# Editing an antibody against a Dyadobacter F5/8 type C domain

The antibody Fv covers a surface of loops on an F5/8 type C domain-containing protein from Dyadobacter. This patch mixes asparagines and charged side chains with exposed tyrosine, histidine and valine.

Target sequence: MKKNIFQLMMALVVTASFTGCSDDRIDYPLAAKADRSGWAITAVSSEQGDGSENTGLASAVLDGDVNTIWHTQYDPDHPGFPHWFVVDMKKPNKMISVDLTARQNNKNGFTKFKLEGSANGETWTNLGEFKFVPATITPQSFPVSSATGYQYLKFTALEGLSVHTFLAEMEVFVNE

Starting antibody: VH: EVKLLESGPGLVQPSQTLSLTCTVSGFSLTNFGVSWVRQPPGKGLEWIAAISLNGKTEYNSALKSRLSINRDTSKSQVFLKMNSLQTEDTAIYFCTRADPTDGLDYWGPGTMVTVSS VL: DIQMTQSPPSLSASLGDKVTITCQASQDVKYLVAWYQQKPGKAPRQLIRYAKYLDLGTPSRFSGSGSGRDFSFSISNVASEDIASYYCLQNRKTSTFGAGTKLEIK

Modelled complex:
């Protein structure tokens, strides 16, 4: 085994030669975008699943298309807040941040939400409560840093500008 | 900013075909539908046709046999045709953005169509 | 098509009055009703969506209520700028406007 590899790694860290914090050159603490293929929505408060308006199922927040949305039910029933869904990420993840992208060109979405993590889908740990700007069409980032790996992520919209709500995309950034 | 703008011929003769164009900006036709609404002088609003974000069409049942609505999503345009015009079709024609829960939330200024010999 | 029966066809009010306009649907439209204001020579403006939610910029003196087949729209503290025609719209199955209500200040 060539210990030269480890020495080169340490030397490469110092090439960005700032303040002598020499151990950050090799391993930039970059959040990796989690691969969402294979993820599933395992539970949802409600969804409008008729598909006729390119709206509906909570799985739309995972499909990579901001033009599809989870829309809570409005016909035949119209449940109010809180609105929620649960994602099974299929393995434990140590999350750094979550990006949420609002429904495009619609200002009437949720304004406050929370995130919760679970190892088993039954016992939930609060990861934070946040304000959301429904009129902003670019991704909004929220820190959820967790030393514990969680397999399940629950999104809960707490308040908003209608009885119903919607979301276009959810992305998760993790420690590799 | 969401905007809609109607364009059309202004004056047409009875029995001819009306062709109107709605040009939209600030949103995609794949994300929102568009409806056409008309208003005869001194009268109320009448919804006449819509095309959904999925391209599905709906028509006022009384006018359906004379109407056709189509779109070109790459040009951000929606087209309305009405055959067999009569003087009773004289109206201001509006296009408006349509949403399943939020209704008709943005409107064009309308274009006047006069059907007269 | 679903009929929307709007009453009254006209109203005359004094400044500061409360006025109420009603719409009745011929079939159940859930909460899928909106209310529009139209001033002479202008395009309609949506004031209320989903039966009761104010659109952005709608003054709080406007309100809506109802579900199913029976809907109400009210203006409290009527002001001179409220002179307009008002329309309900159902959008559950196709779309249908009520006949309208003309509001005048006496």
């Amino acid at each position: 085994m060539k210990k030269n590899i480890f020495q080169l790694m340490m030397a490469l860290v110092v090439t960005a030669s700032f303040t002598g914090c020499s151990d950050d050159r090799i391993d930039y603490p970059l959040a990796a975008k989690a691969d969402r293929s294979g993820w599933a929505i395992t539970a949802v408060s409600s969804e409008q699943g008729d598909g006729s308006e390119n709206t509906g199922l909570a799985s739309a927040v995972l499909d990579g298309d901001v033009n599809t949305i989870w829309h809570t039910q409005y016909d035949p029933d119209h449940p109010g807040f809180p609105h929620w869904f649960v994602v099974d990420m299929k393995k434990p993840n140590k999350m750094i941040s979550v990006d949420l992208t609002a429904r495009q060109n619609n200002k009437n979405g949720f304004t406050k939400f929370k995130l919760e993590g679970s190892a088993n889908g039954e016992t939930w740990t609060n990861l934070g409560e946040f304000k959301f700007v429904p009129a902003t069409i670019t991704p909004q980032s929220f820190p959820v840093s967790s030393a514990t790996g969680y397999q399940y992520l629950k999104f809960t919209a707490l308040e908003g500008l209608s009885v119903h709500t919607f979301l276009a995309e959810m992305e998760v950034f993790v420690n590799e | 900013e969401v905007k809609l703008l109607e364009s059309g011929p202004g004056l047409v003769q009875p029995s001819q075909t009306l062709s109107l164009t709605c040009t939209v900006s600030g949103f995609s036709l794949t994300n929102f539908g568009v409806s056409w609404v008309r208003q005869p002088p001194g009268k109320g609003l009448e919804w006449i046709a819509a095309i959904s974000l999925n391209g599905k069409t709906e028509y006022n049942s009384a006018l359906k046999s004379r109407l056709s609505i189509n779109r070109d999503t790459s040009k951000s345009q929606v087209f309305l045709k009405m055959n067999s015009l009569q003087t009773e079709d004289t109206a201001i024609y509006f296009c408006t953005r349509a949403d399943p829960t939020d209704g008709l939330d943005y409107w064009g200024p309308g274009t006047m169509v006069t059907v007269s010999s | 098509d679903i009929q929307m029966t709007q009453s009254p066809p006209s109203l005359s009010a004094s400044l500061g009055d409360k006025v109420t306009i009603t719409c009745q649907a011929s079939q159940d439209v859930k909460y899928l009703v909106a209310w529009y204001q139209q001033k002479p020579g202008k395009a309609p403006r949506q004031l209320i969506r989903y039966a009761k939610y104010l659109d952005l910029g709608t003054p709080s003196r406007f309100s809506g209520s109802g579900s199913g087949r029976d809907f109400s729209f009210s203006i409290s503290n009527v002001a001179s700028e409220d002179i307009a025609s008002y329309y309900c719209l159902q959008n559950r199955k196709t779309s249908t406007f009520g006949a309208g209500t003309k509001l005048e200040i006496k």

All structures and outcomes here are computed predictions, and none comes from an experiment. Numbering runs sequentially along each chain, and antibody residues are marked heavy or light. Each candidate makes one edit to the incumbent, the best design so far.

## Heavy N31S

Q: What happens when heavy N31, in CDR-H1, shortens to serine?

A: The candidate underperforms in silico and is dropped. Asparagine packs against target N67 and hydrogen-bonds to it, whereas serine only grazes target N105. Heavy G26 and L53 lose contacts too, so the longer amide may help seat this edge.

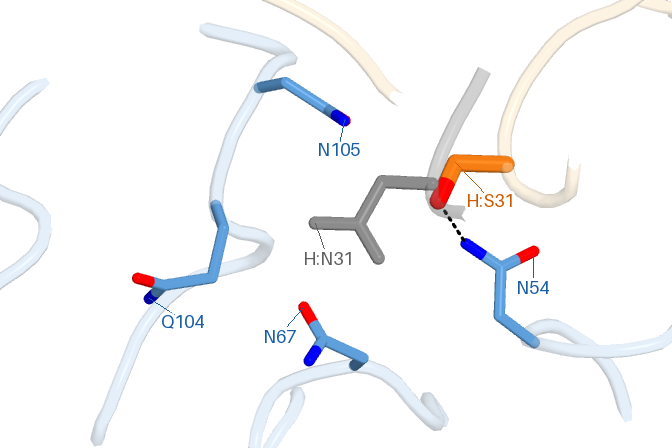
Heavy N31S, with the old side chain gray, the new one orange, and target N54, N67, Q104 and N105 blue. Each close-up shows one of several predicted models, with close polar atoms joined by dashes; only those that persist from model to model count as bonds in the text.

## Heavy T101E

Q: How does glutamate fare in place of heavy T101, in CDR-H3?

A: It brings a predicted loss, so threonine stays. Glutamate keeps the hydrogen bond to target H164 and reaches target S162 and F166, but gives up packing against target Y74 and H164. The new contacts apparently do not compensate.

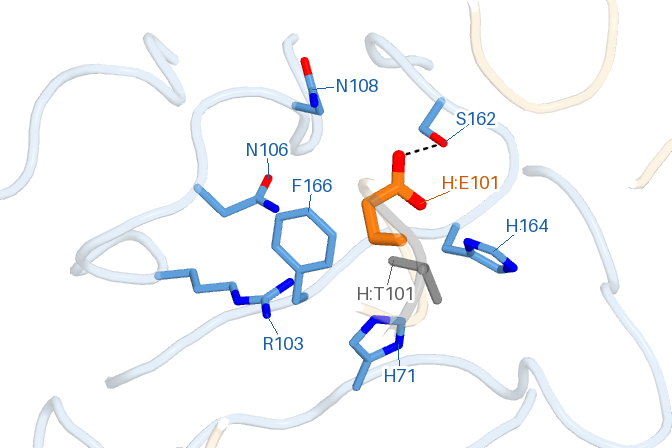
Heavy T101E among target residues including S162, H164 and F166.

## Heavy D102R

Q: What follows when heavy D102, in CDR-H3, becomes arginine?

A: A large predicted loss rules it out. Aspartate hydrogen-bonds to target N106 and N108, while the arginine variant cannot be placed reliably. A long cation probably cannot substitute for a short hydrogen-bond acceptor here.

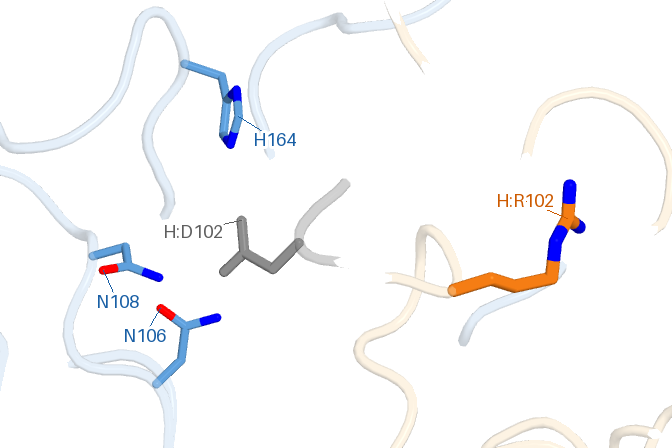
Heavy D102R laid onto the earlier pose, beside target N106, N108 and H164.

## Heavy T101I

Q: How does isoleucine compare with threonine at heavy 101?

A: It underperforms in silico and is set aside. Packing against target Y74 and H164 survives, but the hydrogen bond goes with the hydroxyl. Together with heavy T101E, this suggests that the starting pose favors a small side chain that both packs and bonds.

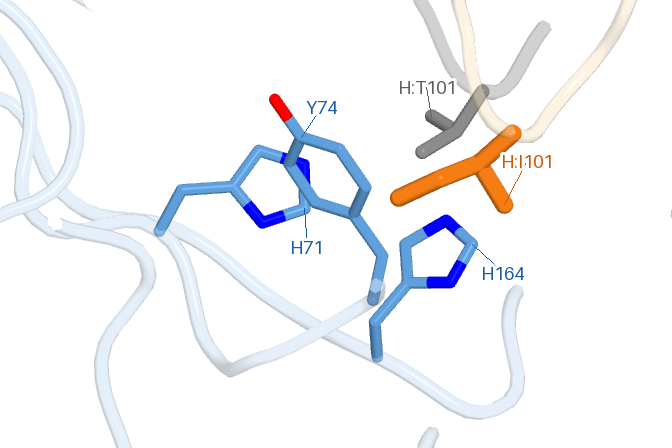
Heavy T101I with target H71, Y74 and H164.

## Heavy N54D

Q: What does aspartate do in place of heavy N54, in CDR-H2?

A: The result is a predicted loss, and the incumbent stands. Asparagine brushes target G51, S52 and N54, while aspartate rests against target S52. Its negative charge may be unwelcome near target E53.

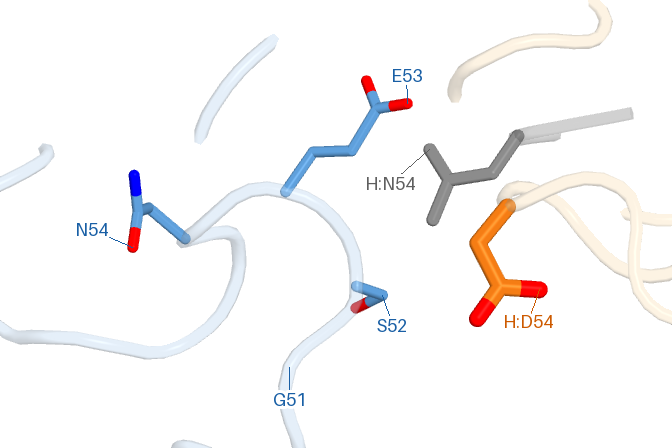
Heavy N54D beside target G51, S52, E53 and N54.

## Light R92N

Q: What if light R92, in CDR-L3, becomes asparagine?

A: This candidate underperforms in silico, so arginine remains. Its salt bridge with target D75 disappears, and asparagine finds no lasting partner. Reach and positive charge both seem useful beside this acidic loop.

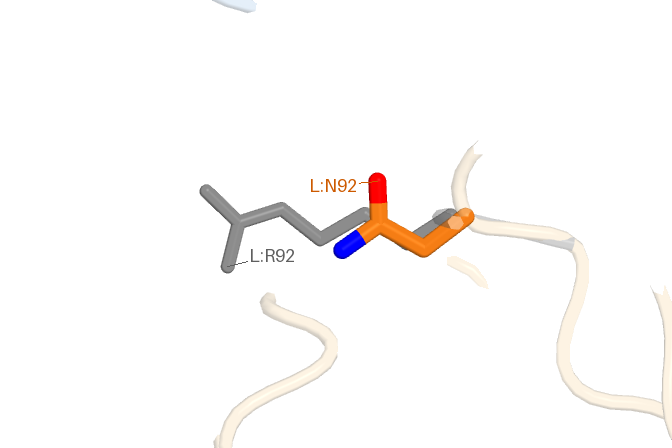
Light R92N, with the old binder laid onto the new pose.

## Heavy G26H

Q: What comes of replacing heavy G26, in CDR-H1, with histidine?

A: Predicted performance is about the same, and glycine stays. Both residues bond to target N105 through their backbone, which may explain the tolerance. A new hydrogen bond from heavy Y106 to target K107 brings no clear advantage.

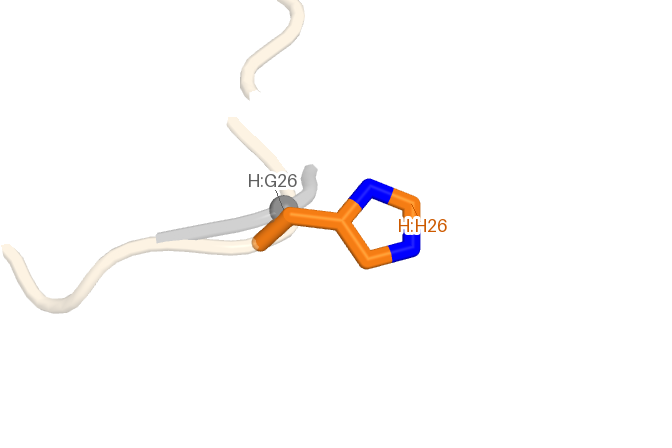
Close-up of heavy G26H.

## Light K30Q

Q: How does the design respond to glutamine at light K30, in CDR-L1?

A: It shows a predicted loss, and the edit is discarded. Lysine lies against target P76, whereas glutamine only skims target H78. The antibody shifts and loses several heavy-chain contacts, so the cost may be spread across the interface.

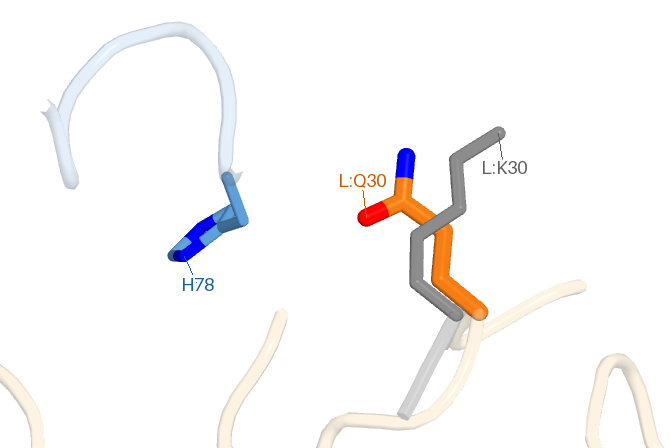
Light K30Q near target H78, with the old binder laid onto the new pose.

## Heavy T30R

Q: What happens when heavy T30, in CDR-H1, becomes arginine?

A: The candidate outperforms in silico and becomes the incumbent. Threonine hardly reaches target N54 and N67. Arginine forms a salt bridge with target E53 and a backbone hydrogen bond to target S52, suggesting that a long cation suits this acidic edge. The pose shifts too: heavy L53 moves from target N54 to T55, and heavy T101 loses its bond to target H164.

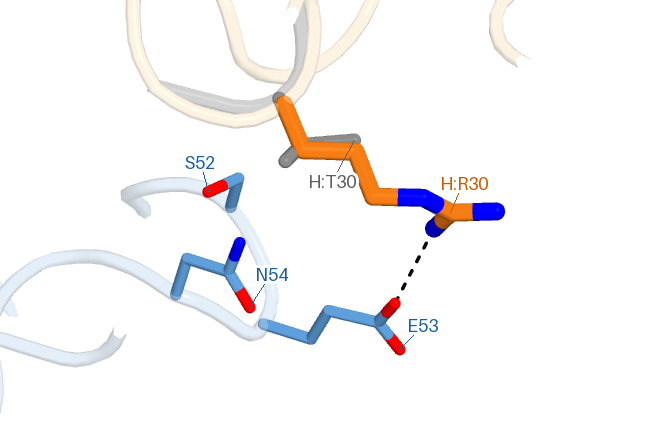
Heavy T30R near target S52, E53 and N54, with the old binder laid onto the new pose.

## Light K30S

Q: How does serine fare at light K30?

A: It underperforms heavily in silico, and lysine is retained. Lysine now only brushes target P76 and D77, but serine makes no stable contact and the pose moves. Both replacements tried here remove a positive charge, so attraction to the nearby acidic loop may matter.

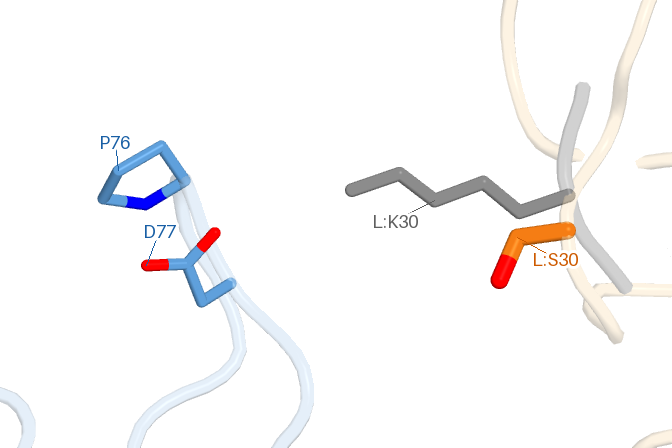
Light K30S with target P76 and D77.

## Light K93S

Q: What is the effect of serine in place of light K93, in CDR-L3?

A: The predicted loss is large, and the incumbent holds. Neither residue touches the target consistently, so the contacts do not explain this result.

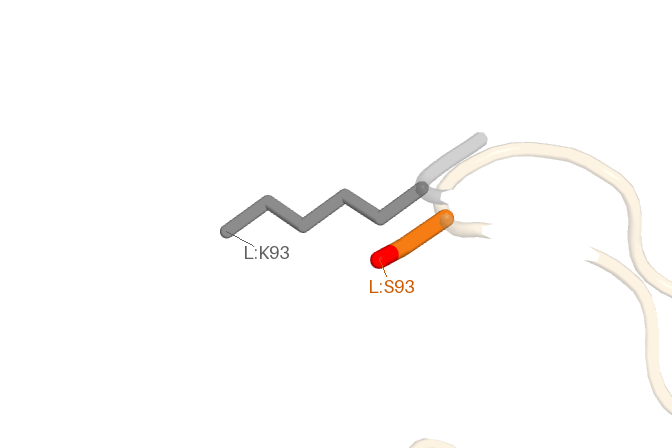
Close-up of light K93S.

## Light Y31K

Q: What if light Y31, in CDR-L1, trades its ring for lysine?

A: A predicted gain follows, and the edit joins heavy T30R. Tyrosine packs against target H78 and V163 and bonds to the H78 backbone, while lysine has no persistent partner. Elsewhere, heavy S52 gains a hydrogen bond to target Y74. Removing the ring may let other loops settle better, though the local contacts alone do not explain the gain.

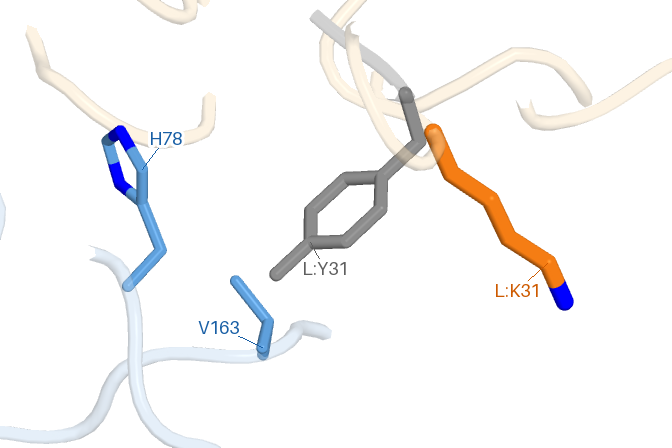
Light Y31K beside target H78 and V163.

## Heavy N54R

Q: How does arginine do at heavy N54?

A: It underperforms by a wide margin in silico and is dropped. By now, asparagine hydrogen-bonds to target D50, packs against target G51 and T55, and pairs backbone to backbone with target S52 and E53. Arginine engages only target D50, through a salt bridge and a bond to its backbone. The pose shifts, and heavy R30 loses the salt bridge it now makes with target D65. The new charge pair seems a poor exchange for that close fit.

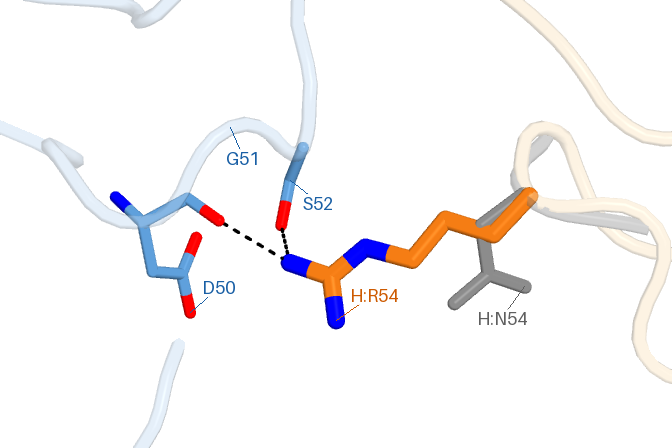
Heavy N54R near target D50, G51 and S52, with the old binder laid onto the new pose.

## Light L32D

Q: What follows when light L32, in CDR-L1, becomes aspartate?

A: There is a large predicted loss, so leucine stays. Leucine packs against target H78, which aspartate scarcely reaches. The antibody moves, and heavy G26, S28 and R30 lose contacts. Placing a charge where a nonpolar side chain meets the ring is probably costly.

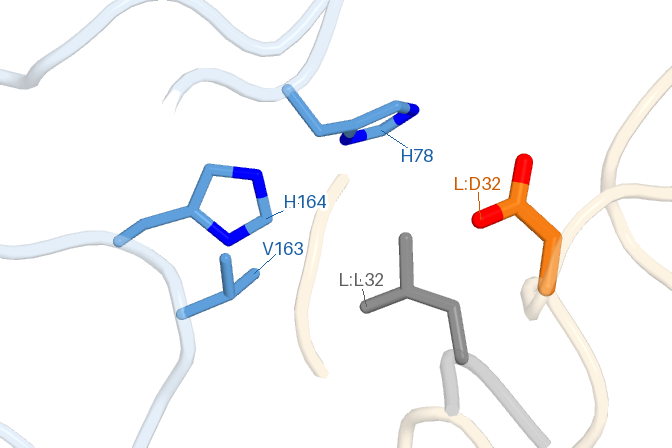
Light L32D with target H78, V163 and H164.

## Heavy A98Y

Q: What does tyrosine do in place of heavy A98, in CDR-H3?

A: It outperforms the incumbent in silico and is carried forward. Alanine makes no regular target contact, and tyrosine only grazes target Y74. Heavy L53 gains packing against target H71, while heavy D102 and light R49 lose theirs against target N108. The benefit may be indirect, with the larger ring adjusting neighboring loops.

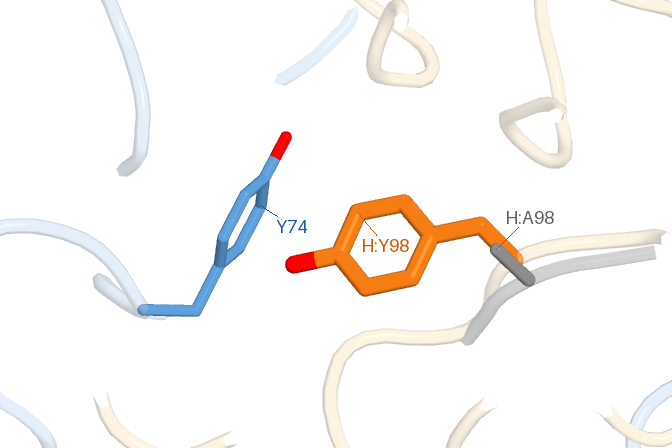
Heavy A98Y beside target Y74.

## Heavy N54D on the current incumbent

Q: How does aspartate at heavy N54 fare in this changed setting?

A: It comes out roughly level in silico, and asparagine remains. Aspartate exchanges the contacts around target D50 to T55 for hydrogen bonds to target Q48 and Y74 and packing against target Q48 and G49. Heavy K56 loses its salt bridge with target D50. These changes appear to balance, whereas the same edit is a predicted loss in the starting design.

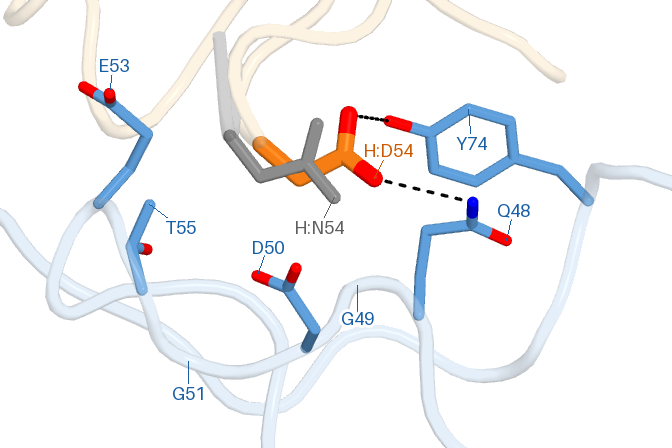
Heavy N54D among target residues including Q48, G49, D50 and Y74.

## The resulting design

The best design combines heavy T30R, light Y31K and heavy A98Y, and it far outperforms the start in silico.

Final antibody: VH: EVKLLESGPGLVQPSQTLSLTCTVSGFSLRNFGVSWVRQPPGKGLEWIAAISLNGKTEYNSALKSRLSINRDTSKSQVFLKMNSLQTEDTAIYFCTRYDPTDGLDYWGPGTMVTVSS VL: DIQMTQSPPSLSASLGDKVTITCQASQDVKKLVAWYQQKPGKAPRQLIRYAKYLDLGTPSRFSGSGSGRDFSFSISNVASEDIASYYCLQNRKTSTFGAGTKLEIK

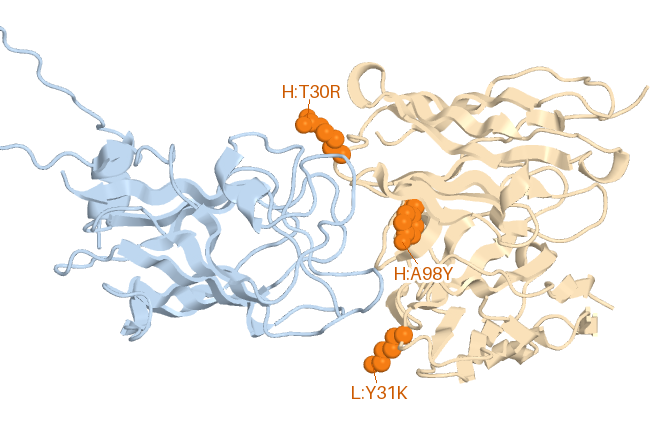
The final complex, with the target pale blue, the binder pale orange and the changed side chains as orange spheres.

## What this target wants

The predictions favor long cations facing the target's acidic loops. In the final model, heavy R30 pairs with target D65, heavy K56 with target D50 and D75, heavy R71 with target E53, and light R92 with target D77. Aspartates answer the basic patch: heavy D99 meets target R103, while heavy D105 and light D55 meet target K107. Of these pairing positions, only heavy 30 and light 92 are probed by edits.

Nonpolar and aromatic side chains supply much of the packing, with heavy L53 and P100 against target H71 and Y74, light L32 against target H78, and light Y50 against target V163. Compact polar residues are favored at heavy 54, 101 and 102. Tyrosine at heavy 98 and lysine at light 31 are preferred despite little direct contact.

The predictions argue against arginine at heavy 54 or 102, aspartate at light 32, serine at heavy 31, glutamate or isoleucine at heavy 101, and removing the positive charges at light 30, 92 or 93. They also favor judging each edit in the current pose, because a residue's partners can change as the antibody settles.